Side-chain requirements for an antibody Fv against SdhE

The site on the alphaproteobacterial FAD assembly factor SdhE posed a mixed chemical problem: acidic and basic side chains lay alongside exposed loop backbone and a nonpolar surface of methionine, leucine and proline. A binder had to cover the nonpolar parts without stranding the polar groups away from water or a partner.

Target sequence: MDARRRKLLFRANHRGFKEMDMMMGEFAGKHLDQMDEKALDEFERLLDTDDQDVYGWIIGREQEPEMLQGKVMDMLKAFDLPTHMKEKGLL

Starting Fv: VH: QVQLVQSGAEVKKPGASVKVSCKASGYTITGYDMNWMRQAPGQGLEWMGWILTFYGIPTYADKFQGRVTFTLDTSISTAYMELSRLRSDDTAVYYCARAGGFDSEEGSAKWGQGTLVTVSS VL: DVVMTQSPLSLPVTLGQPASISCRSSQSLLSSSGNTYLHWYLQKPGQSPQLLIYLASNRDWGVPDRFSGSGSGTDFTLKISRVEAEDVGVYYCMQSAYISDTFGQGTKLEIK

Folding the sequences together gives this model.
């Protein structure tokens, strides 16, 4: 894992917003290594966005703005956090 | 109107369990996470944990780990808290609460009315 | 756990006068995203708690503007510019910056 990915992984796990620490941290742990540079840029923009807004978009409470639409947002919405955590023995 | 309505008061003996319900109305229960607190008579508020309602994943405060279980039945818009192996110092009012701070009436914080659980021999 | 320390624990106030409540956390409540996860609640006699201030300085919906919150890092203040009879109750600060939420001990505001 290169330096950029290590920094993004650290940021994903240290949001200070407990829903996002859990969900975003696990997502990054699973998918970050397979992201190309465009996906990393999308992911970084989401990490720069208010956590309550991003979480509301992921769980479908509200729709994300067009400028934040993309493959990473789609992957976040489809991420099966409960199954992922059971497979890791965390549930 | 967003409301959280809890089950009624309960009297229990030491060693028993209690299950408090919290029925949500006026919003989709999976749209906001749910916290559980308690307040012993004459004392302050104590956080017991929370559940990620969209995912069904609970987190428990260390003090209650192993004695408390949070569950959710989305088909009836109801969250549950079960506390086992009750002791006299578990006598408290138990609250469910939904997060606020979303800058609207619908997004404002909501607390249930509280459920008194009395544990006495 | 993060320890939240309020002062004073008892606050008698004359109607129409200002009131100020202090809250100190044992660790910084500033997140990497720039938010400060400190909140203020009021529990009126016989009622459930209600949110007054979220993220240190924002009033929840419907909270009167005589309530204001300030502070950063570890030191926080709730102010009431002019106390009214309906403001009687116990005020709690609470942090949600860490995996376990914690409350202060409470400050009982009374009209003297």
């Amino acid at each position: 894992m290169d330096a950029r990915r290590r920094k993004l992984l650290f940021r994903a796990n240290h949001r200070g917003f407990k829903e996002m620490d859990m969900m975003m941290g696990e997502f990054a742990g699973k998918h970050l290594d397979q992201m190309d540079e465009k996906a990393l840029d999308e992911f970084e923009r989401l990490l720069d966005t208010d956590d309550q807004d991003v979480y509301g978009w992921i769980i479908g409470r509200e729709q994300e703005p067009e400028m934040l639409q993309g493959k990473v947002m789609d992957m976040l919405k489809a991420f099966d956090l409960p199954t992922h955590m059971k497979e890791k023995g965390l549930l | 109107q967003v409301q959280l309505v809890q089950s009624g008061a309960e009297v229990k003996k030491p060693g028993a369990s209690v299950k408090v319900s919290c029925k949500a109305s006026g919003y989709t229960i999976t749209g906001y996470d749910m916290n559980w607190m308690r307040q012993a008579p004459g004392q302050g508020l104590e956080w017991m944990g929370w559940i990620l309602t969209f995912y069904g994943i609970p987190t428990y405060a260390d003090k209650f780990q192993g004695r408390v279980t949070f569950t959710l039945d989305t088909s009836i818009s109801t969250a549950y808290m079960e506390l086992s192996r009750l002791r006299s110092d578990d006598t408290a009012v138990y609250y469910c609460a939904r997060a606020g701070g979303f800058d609207s009436e619908e997004g404002s914080a909501k607390w249930g009315q509280g459920t008194l659980v009395t544990v006495s021999s | 756990d993060v320890v939240m320390t309020q002062s004073p624990l008892s606050l008698p106030v004359t109607l129409g006068q200002p009131a100020s409540i202090s809250c100190r956390s044992s660790q910084s409540l500033l997140s990497s995203s720039g938010n400060t996860y400190l909140h203020w609640y009021l529990q009126k006699p016989g009622q459930s708690p209600q949110l007054l201030i979220y993220l240190a300085s924002n009033r929840d919906w419907g909270v009167p503007d005589r309530f204001s919150g300030s502070g950063s890092g570890t030191d926080f203040t709730l102010k009431i510019s002019r106390v009214e009879a309906e403001d009687v109750g116990v005020y709690y600060c609470m942090q949600s910056a860490y995996i376990s939420d914690t409350f202060g001990q409470g400050t009982k505001l009374e009209i003297k």

All structures were computed, and each change in binding reflected a prediction model's assessment of the interface, not a measurement. Residues were numbered sequentially along each chain, without an antibody numbering scheme. Each round modified the incumbent, the best design up to that point.

In round 1, VL p.Ser32Asp + p.Ser96Ala + p.Tyr98Trp, engineered into the starting design, roughly preserved predicted binding. VL residue 32 exchanged a hydrogen bond to the backbone of target His14 for salt bridges with Arg11 and Arg15, while the other mutated residues remained peripheral. The new charge pairs may only have repaid the cost of desolvating aspartate. The starting design was retained.

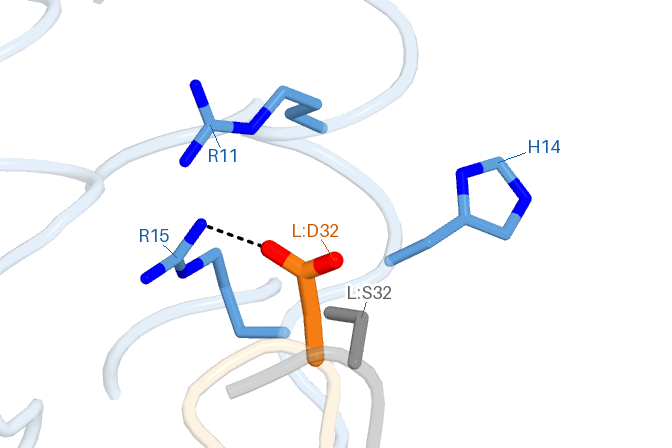
VL p.Ser32Asp near target Arg11, His14 and Arg15, with the old side chain gray, the new one orange and target residues blue. Each close-up shows one of several predicted models, with close polar atoms joined by dashes; the description keeps to bonds found in a majority of the models.

Round 2 checked VH p.Tyr55Leu in silico, and it looked like a large downgrade. The tyrosine had rested against target Met23, Leu81 and Pro82, whereas the leucine variant could not be placed reliably on the target. Since leucine is also hydrophobic, the patch probably needed the reach and flat face of a ring.

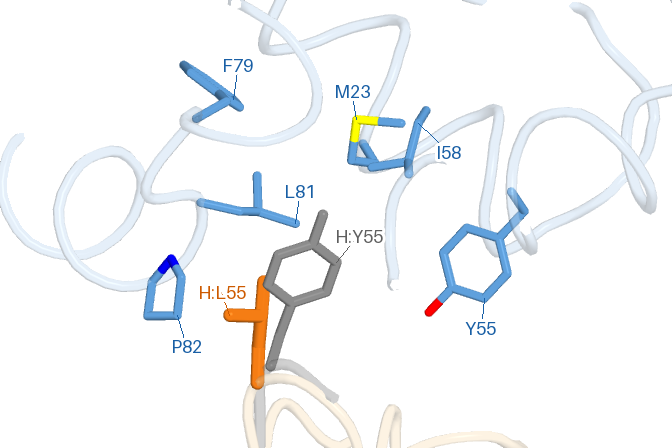
VH p.Tyr55Leu, laid onto the earlier pose, near target Met23, Leu81 and Pro82.

Round 3 predicted that, should VH p.Leu52Asp be adopted, the target would be held far more weakly. The leucine had lain against target Glu19, and no dependable complex emerged without it. Placing a carboxylate beside that glutamate, already close to VH Asp33, plausibly added repulsion while removing nonpolar contact.

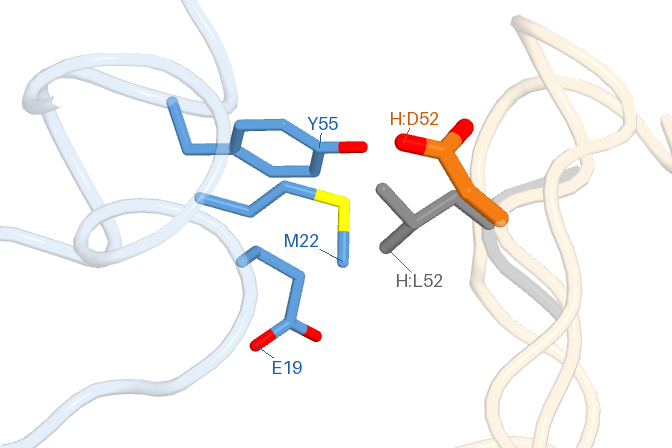
VH p.Leu52Asp, laid onto the earlier pose, near target Glu19, Met22 and Tyr55.

In round 4, the VH p.Gly56Arg + p.Ile57Leu + VL p.Ser31Tyr variant bound far worse in the model. VH Ile57 had contacted target Met22, Leu81, Pro82 and Leu91; VH Gly56 had no consistent partner, and VL Ser31 only grazed target Arg15 and Gly16. The variant's binding geometry was uncertain, and no single mutation could be blamed.

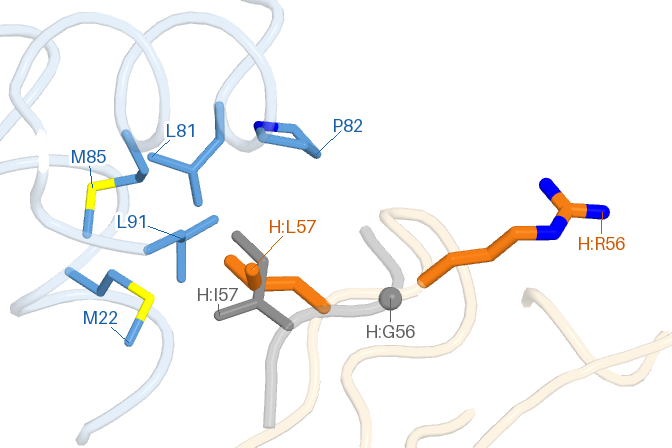
VH p.Gly56Arg + p.Ile57Leu with target Met22, Leu81, Pro82 and Leu91.

When VH p.Phe54Met was introduced in round 5, predicted binding declined sharply. The phenylalanine had packed against target Ile59, and the methionine variant had no well-defined placement. A flexible thioether was apparently a poor substitute for a rigid aromatic surface.

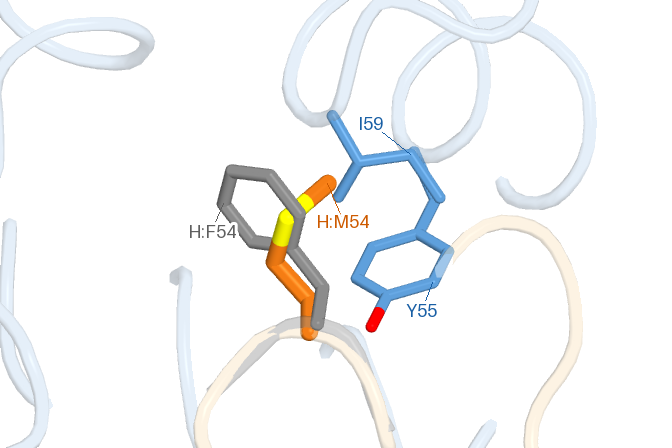
VH p.Phe54Met, laid onto the earlier pose, beside target Tyr55 and Ile59.

In round 6, the VL p.Ser31Arg variant seemed, by computation, to bind more strongly than the incumbent. Where serine had only skimmed the target loop, arginine lay along His14, Arg15 and Gly16. Neighboring VL Ser32 gained packing and a main-chain hydrogen bond with target His14, and VH Leu52 reached target Tyr55. No salt bridge appeared, suggesting that the side chain's length mattered more than charge pairing. This variant became the incumbent.

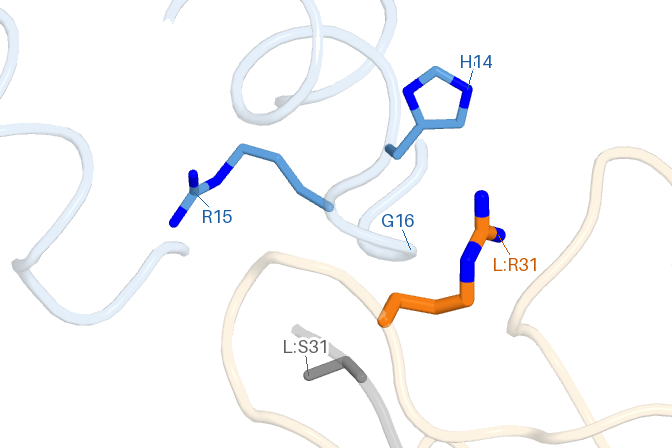
VL p.Ser31Arg beside target His14, Arg15 and Gly16.

Engineered into the new incumbent in round 7, VH p.Tyr55Trp + p.Thr59Ile greatly loosened modelled binding. Tryptophan kept the tyrosine's partners and added target Tyr55 and Ile59, while the new isoleucine settled against target Met22. However, VH Ile57 lost Met22, VH Leu52 lost target Tyr55, and VL Ser32 no longer packed against His14. The bulkier residues may have gained their contacts by displacing their neighbors.

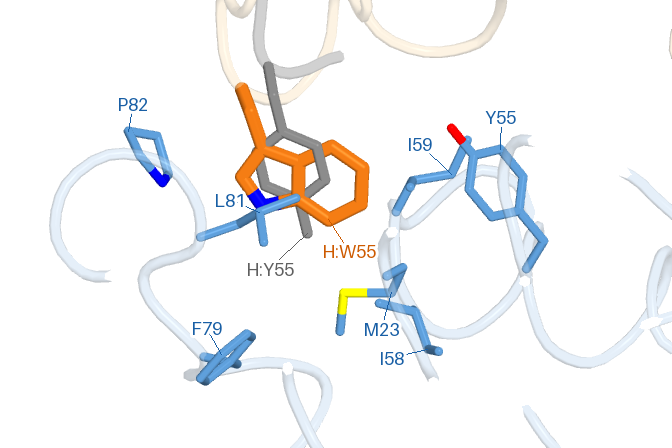
VH p.Tyr55Trp among target Met23, Tyr55, Ile59, Leu81 and Pro82.

Checked in silico in round 8, VH p.Tyr32Glu + p.Phe54Ile looked like a severe downgrade. Glutamate lost the tyrosine's contact with target Arg61 and formed no stable pair with it, despite the complementary charge. Isoleucine still touched target Ile59. Removal of either aromatic ring could have been responsible.

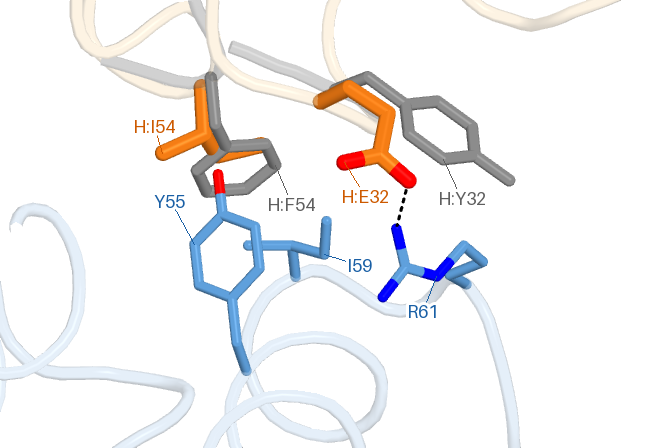
VH p.Tyr32Glu + p.Phe54Ile with target Tyr55, Ile59 and Arg61.

Were VH p.Tyr55Trp + VL p.Ser32Asp + p.Ser33Asn adopted, round 9 predicted, the target would be held more weakly. VL Asn33 added a hydrogen bond to target Asp51, but VL Asp32 gave up the serine's bonds to the backbone of Arg11 and His14. Tryptophan again broadened its contacts while VH Leu52 and Ile57 lost target Tyr55 and Met22, respectively, a recurrence consistent with crowding.

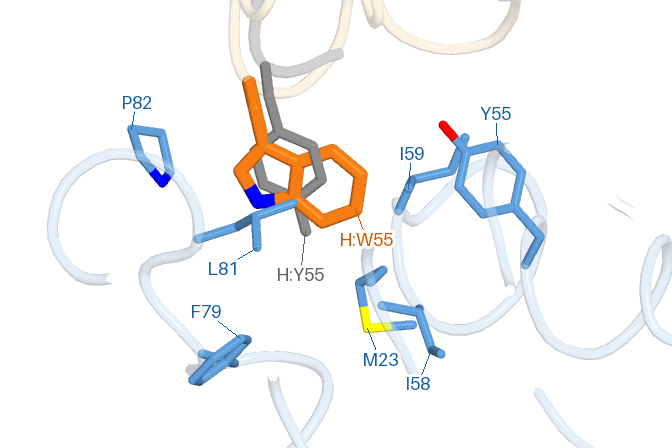
VH p.Tyr55Trp with target Met23, Tyr55, Ile59, Phe79 and Leu81.

The round 10 variant, VH p.Asp33Lys + p.Ile57Tyr + VL p.Ser96His, was computed to bind far worse. VH Asp33 had sat near the like charge of target Glu19, so lysine was chemically reasonable, but no credible complex was obtained. Any benefit could have been masked by enlarging VH Ile57 on the nonpolar patch or VL Ser96 near target Gly16 and Lys18.

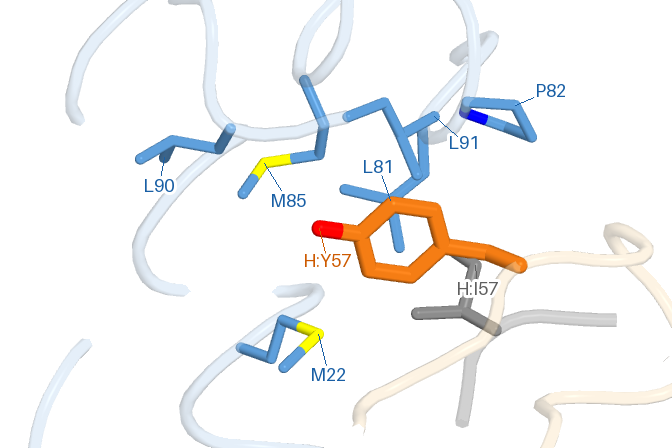
VH p.Ile57Tyr with target Met22, Leu81, Pro82, Met85 and Leu91.

When VH p.Tyr55Leu + p.Gly100Gln + VL p.Tyr37Asp entered the incumbent in round 11, predicted binding fell steeply. VL Tyr37 had covered target Arg15, Gly16 and Phe17, and VH Gly100 had brushed Gln52. The new contacts could not be established. The leucine mutation had been damaging alone in round 2, so little could be inferred about the other two.

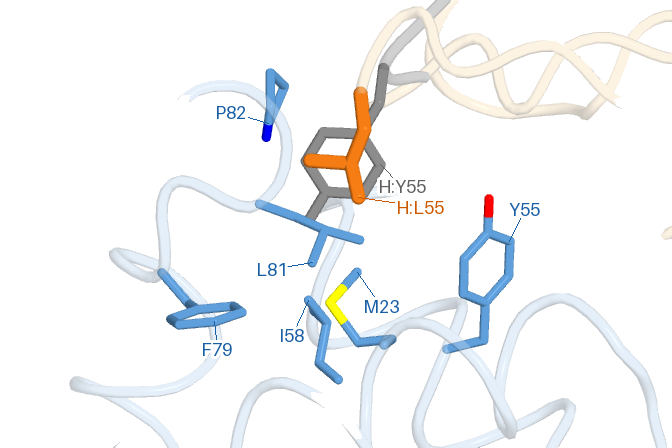
VH p.Tyr55Leu with target Met23, Phe79, Leu81 and Pro82.

In round 12, VH p.Phe54His + p.Gly101Asp + VL p.Tyr37Gln appeared in the model to bind less strongly than the incumbent. Histidine stayed on target Ile59. VH Asp101 formed a salt bridge with target Arg61 but, like VH Asp103, lay near target Glu62. Glutamine bonded to the backbone of target Gly16 without reproducing the tyrosine's packing. Lost surface contact and clustered negative charge may have outweighed the salt bridge.

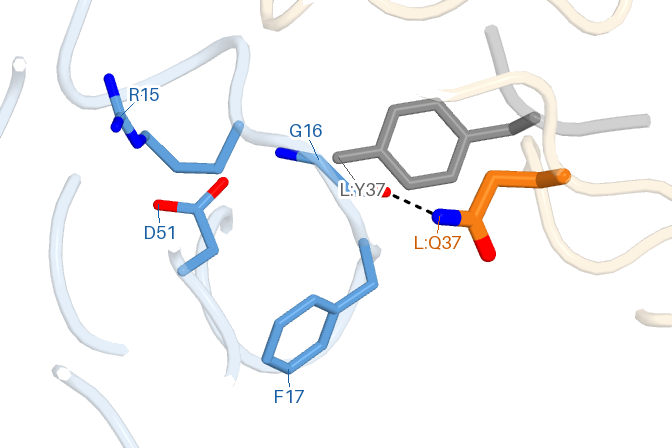
VL p.Tyr37Gln beside target Arg15, Gly16, Phe17 and Asp51.

Built into the incumbent in round 13, VH p.Phe54His + VL p.Ser32Gly + p.Tyr98His loosened predicted binding. The VH and VL histidines made hydrogen bonds with target Ile59 and Lys18, respectively, and VL Arg31 paired with target Asp21. Glycine kept only the main-chain bond to target His14, and VH residues 33, 52 and 57 each lost packing. The polar gains apparently did not compensate for a poorer fit.

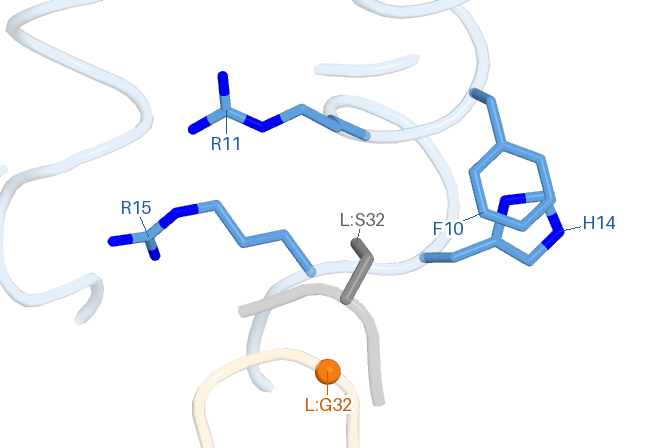
VL p.Ser32Gly near target Phe10, Arg11, His14 and Arg15.

Round 14 evaluated VH p.Tyr55Met + p.Ile57Phe + VL p.Ser33Tyr in silico, and it emerged as a major downgrade. The VH residues had shared target Leu81 and Pro82, and VL Ser33 had bonded to the backbone of Arg15. The variant's orientation was unresolved, leaving the cause open, although ring loss at VH position 55 echoed round 2.

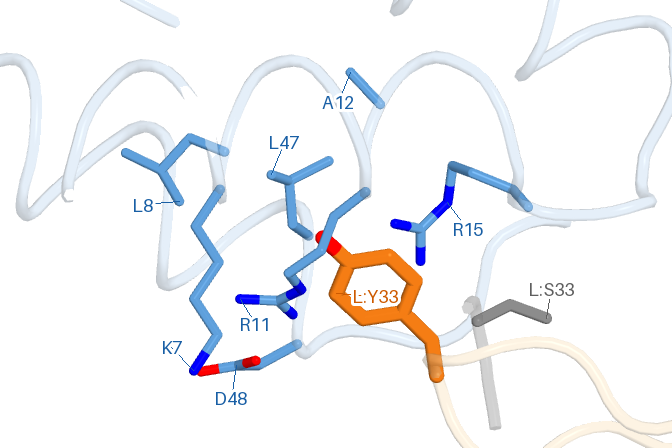
VL p.Ser33Tyr, laid onto the earlier pose, near target Arg11, Arg15, Leu47 and Asp48.

With VH p.Gly31His + p.Tyr55Phe in place in round 15, the target was expected to be held more tightly. Histidine preserved the glycine's backbone hydrogen bond to target Arg61 and added packing against that residue. Phenylalanine retained target Met23, Leu81 and Pro82, indicating that these contacts did not need the tyrosine hydroxyl. Either mutation could have supplied the gain, and both were carried forward.

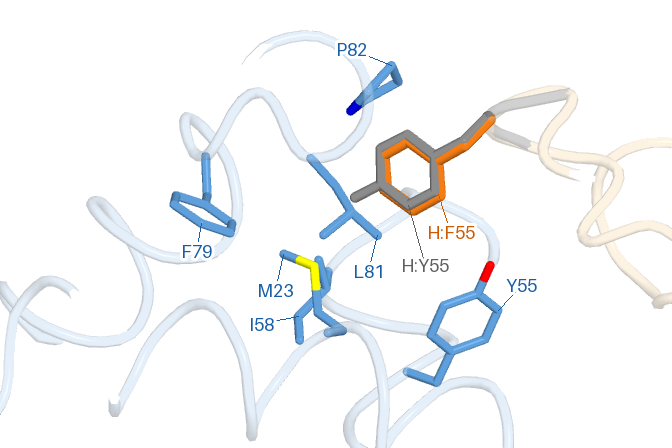
VH p.Tyr55Phe among target Met23, Phe79, Leu81 and Pro82.

In round 16, the VH p.Leu52Met + p.Gly101Val + VL p.Ser32Gly variant was predicted to bind better. Methionine kept target Glu19 and Tyr55 and extended to Leu81, while valine took over contact with target Gln52 from VH Phe102. VL Gly32 retained only its main-chain bond to target His14. At target Arg15, VL Ser33 gained a main-chain bond, although VL Arg31 lost packing and VL Tyr37 lost a hydrogen bond. Added nonpolar contact may have tipped the balance, but no mutation was isolated. All three entered the incumbent.

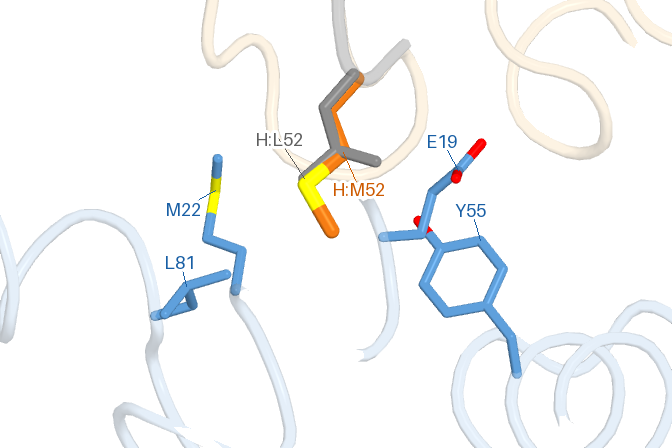
VH p.Leu52Met with target Glu19, Met22, Tyr55 and Leu81.

When VH p.Ile57Leu + VL p.Tyr37Arg was introduced in round 17, computed binding declined. Leucine kept target Leu81 and Leu91 but lost Met22 and Pro82, suggesting that the position of the side-chain branch mattered. Arginine retained target Phe17 and replaced packing against Gly16 with a hydrogen bond to its backbone. The two effects could not be separated.

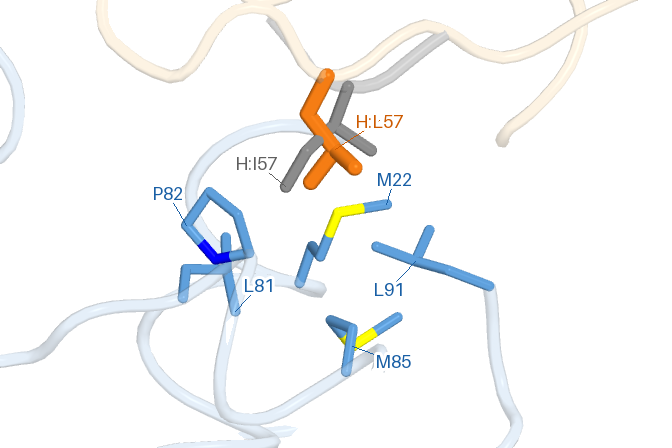
VH p.Ile57Leu among target Met22, Leu81, Pro82 and Leu91.

In round 18, the VH p.Phe54His + VL p.Tyr37Arg variant seemed, as modelled, to bind less strongly than the incumbent. Histidine maintained contact with target Ile59, and arginine repeated its exchange at Gly16. VH Ile57 shifted from target Met22 to Met85, and VL Ser33 stopped packing against Arg15. More polar replacements for the two rings may have seated the Fv less well.

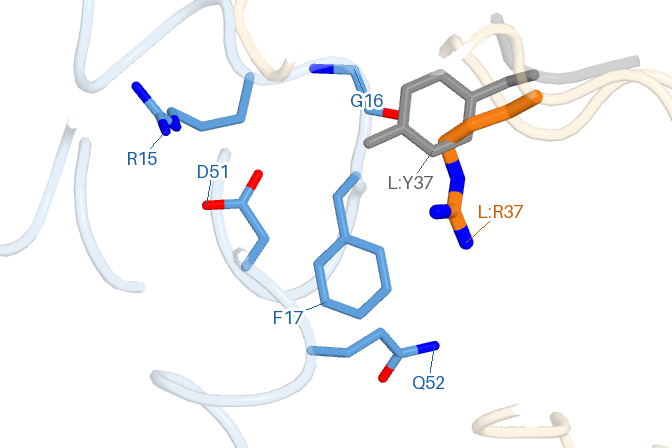
VL p.Tyr37Arg near target Arg15, Gly16, Phe17 and Asp51.

The best design overall was that of round 16, which carried VH p.Gly31His + p.Leu52Met + p.Tyr55Phe + p.Gly101Val + VL p.Ser31Arg + p.Ser32Gly. It had a confidently modelled interface and was predicted to bind far better than the starting Fv.

Final Fv: VH: QVQLVQSGAEVKKPGASVKVSCKASGYTITHYDMNWMRQAPGQGLEWMGWIMTFFGIPTYADKFQGRVTFTLDTSISTAYMELSRLRSDDTAVYYCARAGVFDSEEGSAKWGQGTLVTVSS VL: DVVMTQSPLSLPVTLGQPASISCRSSQSLLRGSGNTYLHWYLQKPGQSPQLLIYLASNRDWGVPDRFSGSGSGTDFTLKISRVEAEDVGVYYCMQSAYISDTFGQGTKLEIK

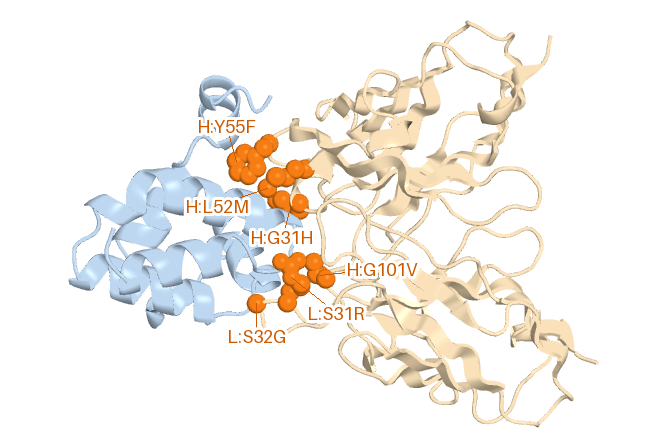
The final complex, with the target pale blue, the binder pale orange and side chains that differ from the start shown as orange spheres.

Overall, the predictions favored a closely fitted, nonpolar second hypervariable loop in VH, covering target Met22, Met23, Ile59, Leu81 and Pro82. Single mutations supported an aromatic ring at VH positions 54 and 55, both phenylalanine in the best design, and a nonpolar chain at 52, where leucine or methionine served. Combined mutations suggested, less firmly, keeping VH Ile57, placing VH His31 and Tyr32 against target Arg61, and setting VH Val101 against Gln52. Along the target loop from His14 to Phe17, the favored arrangement was arginine at VL position 31, small residues bonding to the backbone at 32 and 33, and tyrosine at 37. VH Trp50 and VL Asp101 engaged target Lys18 but were never varied.

The predictions disfavored an acid at VH position 52 beside target Glu19, nonaromatic replacements at VH positions 54 and 55, and the combinations containing tryptophan at 55 or histidine at 54. Extra salt bridges and hydrogen bonds did not generally improve predicted binding when they came at the expense of existing packing.